Computed redesign of a 71-residue minibinder against TonB from Segatella copri

Target, energy transducer TonB (possibly one domain of it): LEKKCKYPIEFQKNNLEAYVAIEYKTDQQGYIVKKRVVICDNKKFKKITMEIFNQVKTLKIATTEKIDTIYFQYKIQGSPTLIHSKVDVKIIGYGYNNKSILMK
Starting minibinder: QNFNFSDSDGYRLILLAQDKNGRPRILQEPSSSGDFERLFDFALRRGYKILAEMLVDSNGNIISAIEFLRQ

The predicted pose of the binder on its target:
Amino acid sequence: LEKKCKYPIEFQKNNLEAYVAIEYKTDQQGYIVKKRVVICDNKKFKKITMEIFNQVKTLKIATTEKIDTIYFQYKIQGSPTLIHSKVDVKIIGYGYNNKSILMK
Amino acid sequence: QNFNFSDSDGYRLILLAQDKNGRPRILQEPSSSGDFERLFDFALRRGYKILAEMLVDSNGNIISAIEFLRQ
């Protein structure tokens, strides 16, 4: 389950949220040649966000060399956290607050 | 009688996508296959536009979802 869930279950159970931005550069083929995290308000999310970025961008082919920034937000469903105005990838955790937790 | 799930946990990955003609496509892979990256790769190779990804438990509850808001 841990490898299959991009919003780690442990993070969801602890109501951890984050806003992460990755700056990247593409070559003329559209492959990523440089990348770095430029915004991260919760360091626990840094590594997993880079892993998601690599899965999405590594397979994408484009004909344009460019520098761009992609914005990720991790939000627990129902939390009071506002969605940032600049979000490219919204990752929602339903808290996996299994029904046993809700019954208590 | 309860259906007993194996050690695979019974989770499913569901991709919501559009094909090249804009038709909706729902792609699923049960957790027993274990390789959700292959499902994403399959969709991208076919030129599908990935709109969302959902991880769902055996009871149908959404555990997490990813919305791809940039084209």

TonB passes energy from the inner membrane of Gram-negative bacteria to transporters in the outer membrane. The structures described here were modelled, and every verdict on binding comes from a computed score of the interface, not from an experiment.

The site centered on an exposed target strand, V89 to G93, which ran into Y94. The binder's fourth strand lay along it, and the backbones of I63, A65, E67 and L69 hydrogen-bonded with those of Y94, I92, K90 and D88. Charge was unevenly spread over the target's surface. K4 and K6 made one end basic, and the binder's E53 formed a salt bridge with K6. D68 and D88 made another part acidic, and there the binder's R70 bridged both. Between these lay greasier ground, where I66 touched I91, F68 touched V89 and L55 touched C5. Each mutant below was built on the current lead, which at the outset was the starting design.

1. The first mutant carried three substitutions, S33->D, F40->Y and F68->Y. Together they were predicted to be beneficial, and all three were carried forward. Residue 33, in a loop, had no steady target contact before or after. On helix 1, F40 had only grazed Q55 and V56, whereas Y40 hydrogen-bonded to K6. Y68, on strand 4, stayed against V89 as F68 had. A backbone hydrogen bond from S31 to K4 was lost. The new polar contact at K6 may have helped, since tyrosine adds a hydroxyl that phenylalanine lacks, but the three effects cannot be separated.

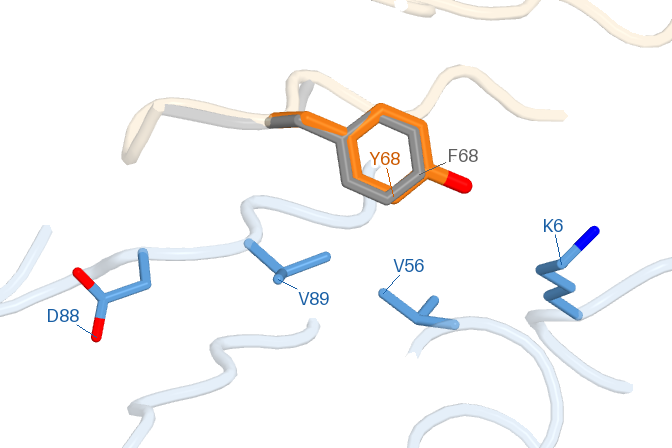
Close-up of F68->Y, with the old side chain in gray, the new one in orange and target residues K6, V56, D88 and V89 in blue. The close-ups each come from a single predicted structure, whose polar contacts are dashed; a bond that most other predictions lack is treated as absent in the text.

2. The next mutant combined F36->M, I63->L and Y68->W. Its predicted binding was weaker, so the current lead was kept. In the loop, F36 had rested on K4, while M36 made only slight contact with K6. L63 kept the backbone hydrogen bonds with Y94 and gained contact with L1 and Y96, and W68 reached V56 as well as V89. The hydrogen bond from Y40 to K6 disappeared. Larger contacts on strand 4 evidently did not make up for whatever was lost, though the model does not show which substitution was to blame.

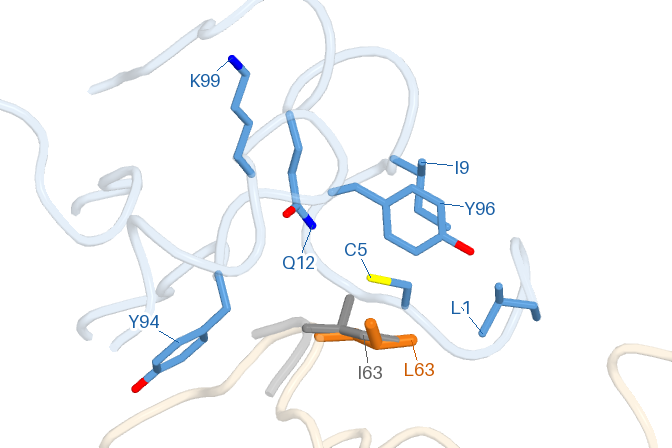
Close-up of I63->L beside target residues L1, C5, Y94 and Y96.

3. F36->M was then tried with I62->L and R70->M. By the model, this mutant was much less likely to bind, and nothing was carried forward. In the current lead, F36 touched K4, I62 lay against Y94, and R70 formed salt bridges with D68 and D88 and hydrogen-bonded to the backbone of T69. The model found no arrangement of the mutant it could trust, so there are no new contacts to compare. Methionine has no charge to offer the two aspartates, which probably contributed, but three positions had changed at once.

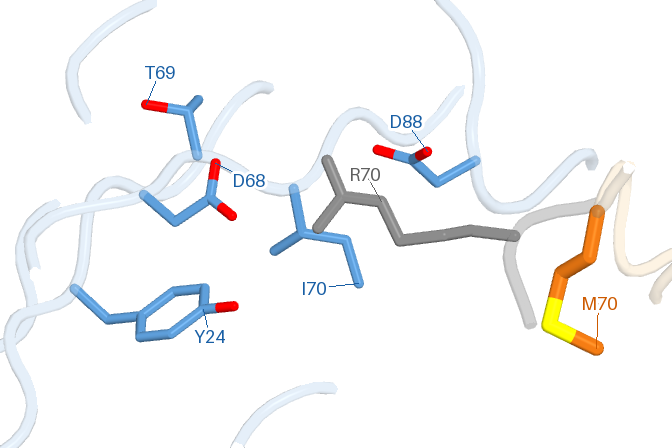
Close-up of R70->M, with target residues Y24, D68, T69 and D88.

4. Two tryptophans came next, E53->W on strand 3 and A65->W on strand 4. The pair was predicted to be strongly deleterious, and the current lead stood. E53 had made the salt bridge with K6. A65 had paired with I92 through its backbone and touched Y94 with its small side chain. Again the modelled complex was too uncertain to read. Tryptophan cannot replace glutamate's negative charge and is far bulkier than alanine, so either change could have done harm.

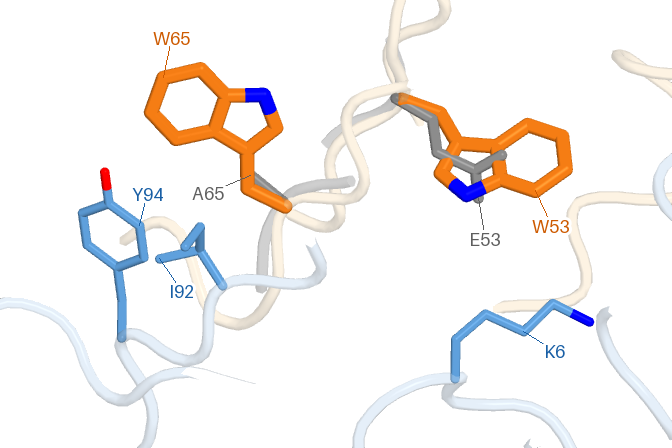
Close-up of A65->W and E53->W near target residues K6, I92 and Y94.

5. Position 65 was changed again, this time A65->K, together with E37->D on helix 1. The modelled interaction got stronger, and both substitutions joined the current lead. K65 kept the backbone pairing with I92 but lost the contact with Y94. D37 lightly touched K4, where E37 had made no steady contact, and F36 let go of K4. An acid near a lysine is a favorable match, but the listed contacts are too modest to explain the gain with any confidence.

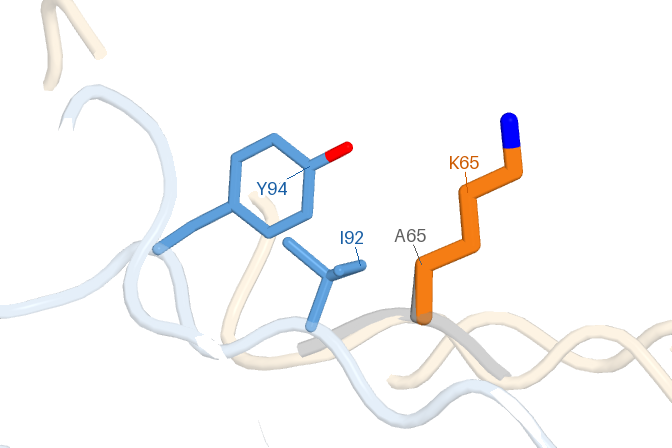
Close-up of A65->K beside target residues I92 and Y94.

6. This mutant paired F5->I, in the N-terminal loop, with I66->Q on strand 4. It was expected to reduce affinity severely, and the current lead was unchanged. F5 had lain against I9, and I5 had no steady contact. I66 had covered K6 and I91, while Q66 touched V89 and I91. The binder also shifted on the target, and I63 lost its backbone pairing with Y94 as K65 gained contact with I92. A polar glutamine is probably a poor match for this greasy stretch, though the loss at F5 may have mattered too.

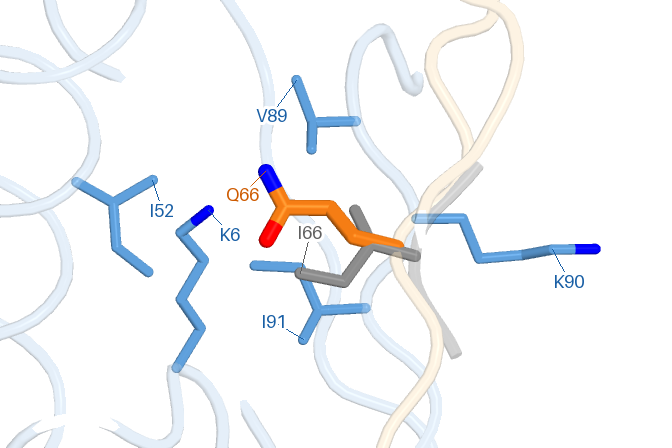
Close-up of I66->Q over target residues K6, V89 and I91.

7. The same two positions were changed to other side chains, F5->M and I66->F. Predicted binding was far weaker, and the current lead remained. M5, like I5 before it, had no steady contact in place of F5's hold on I9. F66 touched K6, I52, V89 and I91, more of the target than I66 had. Added contact clearly did not rescue this mutant. Phenylalanine may simply be too large here, but the change at position 5 prevents a firm reading.

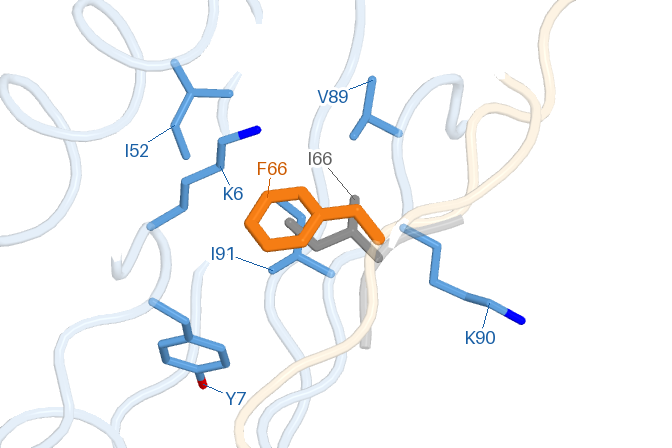
Close-up of I66->F, with target residues K6, I52, V89 and I91.

8. Three substitutions followed: F5->V, D37->Q and I63->N. The mutant was less likely to bind, by the model, and none of them was kept. V5 lost the contact with I9, and Q37 lost the light touch on K4. N63 retained the backbone pairing with Y94 and gained a hydrogen bond to Q12, while the whole binder shifted. The new hydrogen bond was not enough to offset the other changes, which may include the loss of a negative charge near K4.

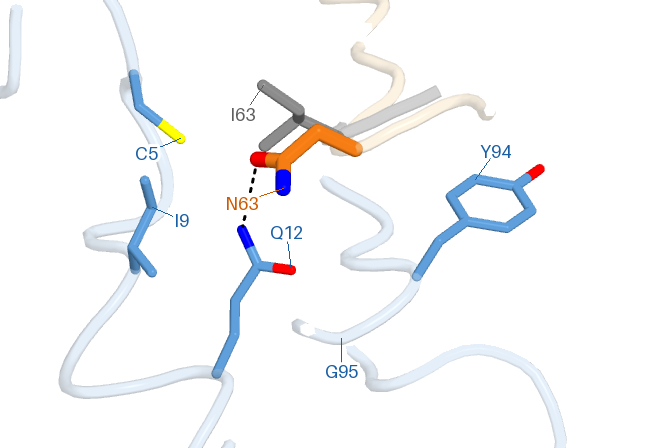
Close-up of I63->N near target residues I9, Q12 and Y94.

9. N4->W in the N-terminal loop was tested with K65->Y on strand 4. The pair was predicted to be neutral, and the current lead was retained. Neither N4 nor W4 made steady contact with the target. Y65 kept the backbone pairing with I92 and also touched its side chain, but the binder shifted and L44 lost its contact with K57. Position 65 therefore seemed to tolerate an aromatic ring in this setting, at least without a computed benefit.

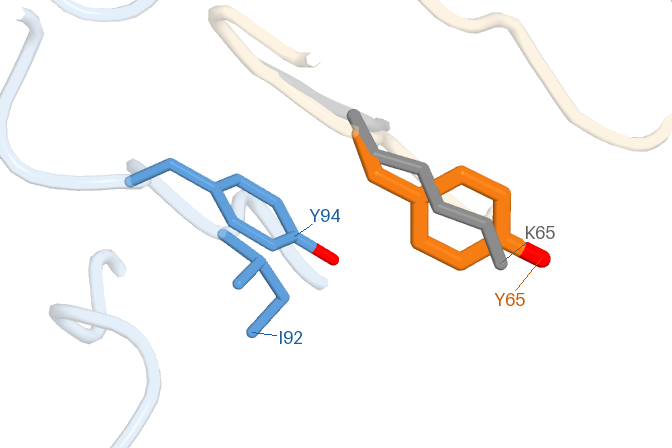
Close-up of K65->Y beside target residues I92 and Y94.

10. The following mutant changed two charged residues near the end of the binder, E67->K and R70->A. Its predicted binding was far weaker, and the current lead held. E67 had paired with K90 through both its backbone and a salt bridge. R70 had bridged D68 and D88 and hydrogen-bonded to Y24 and to the backbone of T69. The model gave no dependable picture of the replacement contacts. The likely reason is electrostatic: K67 would set a positive charge against K90, and alanine has none to offer the aspartates.

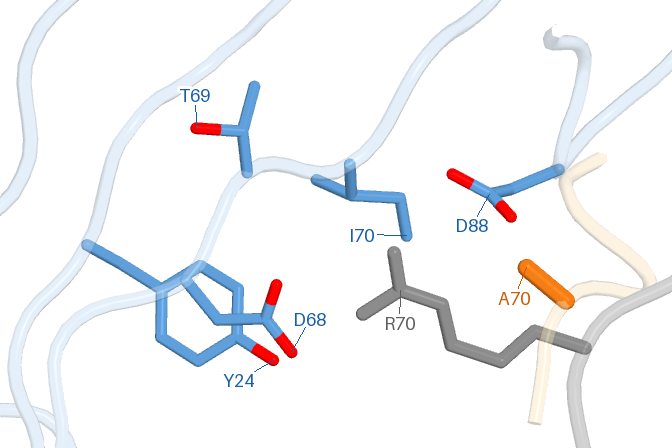
Close-up of R70->A, the mutant laid onto the earlier design's pose, with target residues Y24, D68, T69 and D88.

11. Two conservative substitutions on strand 3, E53->D and L55->I, were made together. The result was predicted to be strongly deleterious, and the current lead did not change. D53 still formed the salt bridge with K6, and I55 touched K4 as well as C5, where L55 had touched C5 alone. The binder shifted on the target. These contacts do not explain so large a drop.

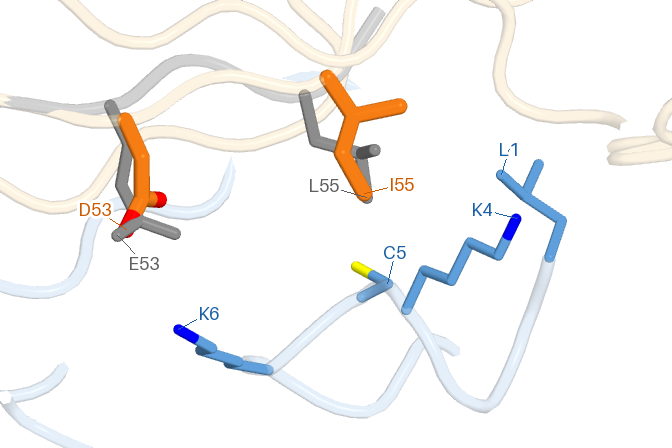
Close-up of L55->I and E53->D near target residues K4, C5 and K6.

12. F3->L in the N-terminal loop was joined by L44->M on helix 1. No real change in affinity was expected, so the current lead was left as it was. Residue 3 had no steady target contact in either form. L44 had touched K57, and M44 touched T58 instead. One nonpolar side chain replaced another in both places, which fits the flat result.

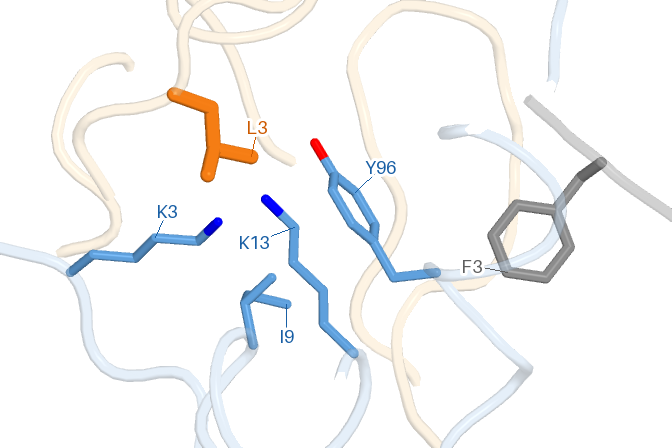
Close-up of F3->L, the old binder laid onto the new pose, with target residues K3, I9, K13 and Y96.

13. I62->L, at the edge of strand 4, was combined with S64->V within it. This mutant was expected to enhance affinity, and both substitutions were carried forward. L62 stayed against Y94, as I62 had. S64 had only brushed several residues between C5 and Y94, whereas V64 settled against Y7, and the binder shifted slightly or more in ways the contacts do not detail. Valine's nonpolar side chain suits an aromatic neighbor better than serine's hydroxyl, a plausible source of the gain, though I62->L may have contributed.

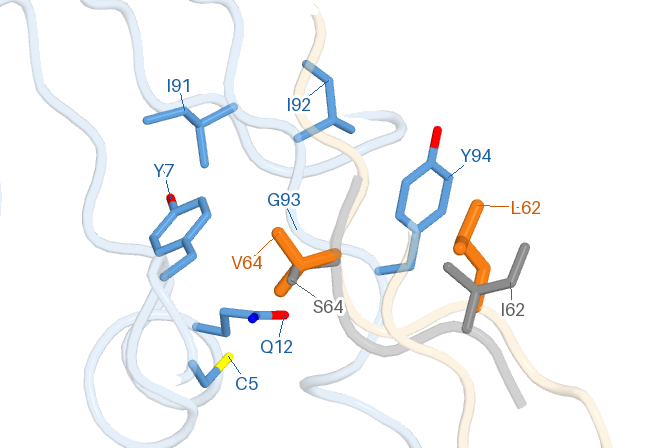
Close-up of S64->V and I62->L, with target residues Y7, I92 and Y94.

14. F5->L was tried with L69->G, near the binder's C-terminus. The modelled interaction got weaker, and the current lead was kept. L5 lost F5's slight contact with L1 and I9. G69 preserved the backbone pairing with D88 but had no side chain to cover it. Elsewhere, D37 lost a salt bridge with K4, and R70 lost its bonds to D88 and the T69 backbone. Glycine's missing side chain, and perhaps its flexibility, may have loosened this end.

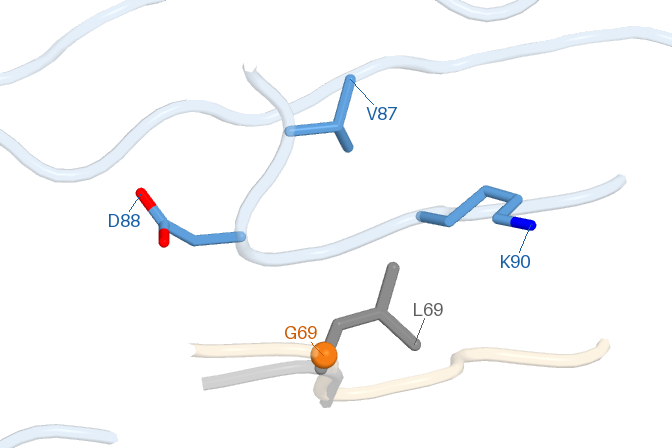
Close-up of L69->G beside target residues V87, D88 and K90.

15. K49->D on strand 3 accompanied I63->A on strand 4. Predicted binding was weaker, and neither substitution was adopted. D49 formed a new salt bridge with K60, where K49 had made no steady contact. A63 kept the backbone pairing with Y94, but the binder shifted. Alanine offers less nonpolar surface than isoleucine, which may have cost more than the new salt bridge returned.

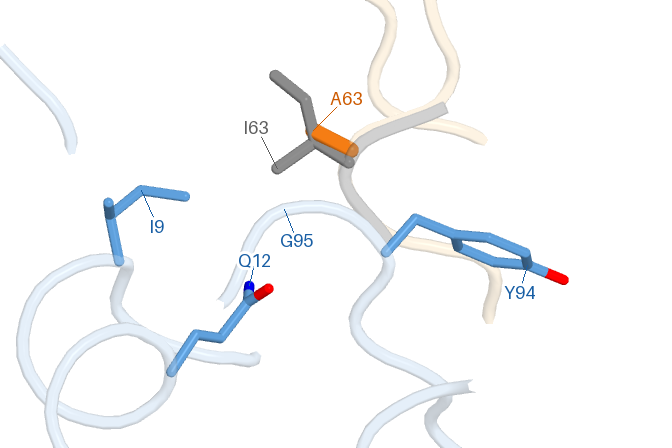
Close-up of I63->A near target residues I9, Q12 and Y94.

16. This mutant combined E53->Y with L62->D. It was much less likely to bind, by the model, and the current lead stood. Y53 lost the salt bridge with K6, and D62 lost the contact with Y94. The binder shifted, and both the D37 salt bridge with K4 and the Y40 hydrogen bond to K6 vanished. Losing an acid beside K6 and placing a charge where a greasy side chain had met Y94 are both plausible causes.

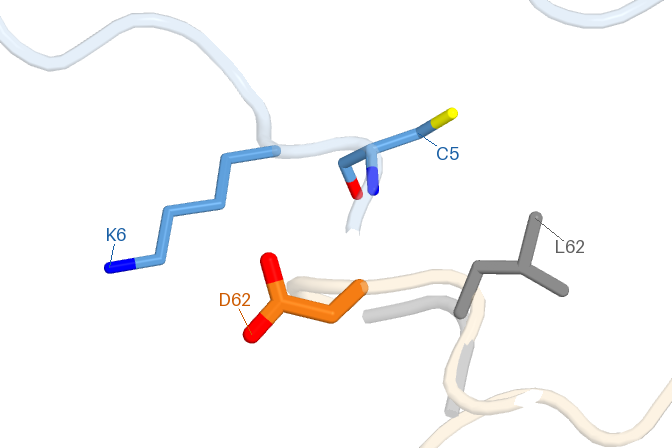
Close-up of L62->D, the old binder laid onto the new pose, with target residues C5 and K6.

The overall best was therefore the mutant from paragraph 13, which differed from the start by S33->D, E37->D, F40->Y, I62->L, S64->V, A65->K and F68->Y. Its predicted binding was far stronger than the starting design's.

Final design: QNFNFSDSDGYRLILLAQDKNGRPRILQEPSSDGDFDRLYDFALRRGYKILAEMLVDSNGNLIVKIEYLRQ

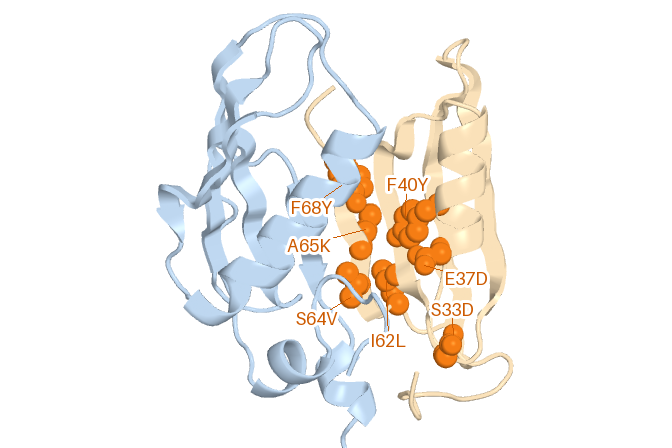
The whole final complex, with the target in pale blue, the binder in pale orange and the side chains that differ from the start as orange spheres.

What the predictions favor for this target is a strand paired along V89 to Y94, with charges matched at either end. Near K4 and K6, they favor acids at 37 and 53 and a tyrosine at 40. Every replacement of E53 fell in a much weaker mutant, even aspartate, which kept the salt bridge. At the acidic end, R70 should stay an arginine to meet D68 and D88, E67 should stay acidic opposite K90, and L69 should keep its side chain.

Between the ends, the model favors nonpolar side chains of fitting size: leucine at 55 and 62, isoleucine at 63 and 66, and valine at 64 against Y7. Position 63 shows that backbone pairing alone is not enough, because leucine, asparagine and alanine all kept it in mutants that scored worse. At 66, both a polar and a larger aromatic side chain appeared in much weaker mutants. Position 65 is more forgiving, accepting lysine and tolerating tyrosine, while Y68 did well against V89. F5 is best left alone, since all four of its replacements lost contact with I9 in weaker mutants.

The things to avoid are lost or reversed charges opposite the target's lysines and aspartates, polar groups on the greasy stretch, and bulk added only to gain contact. Because substitutions were always made in groups, these lessons about single positions remain inferences.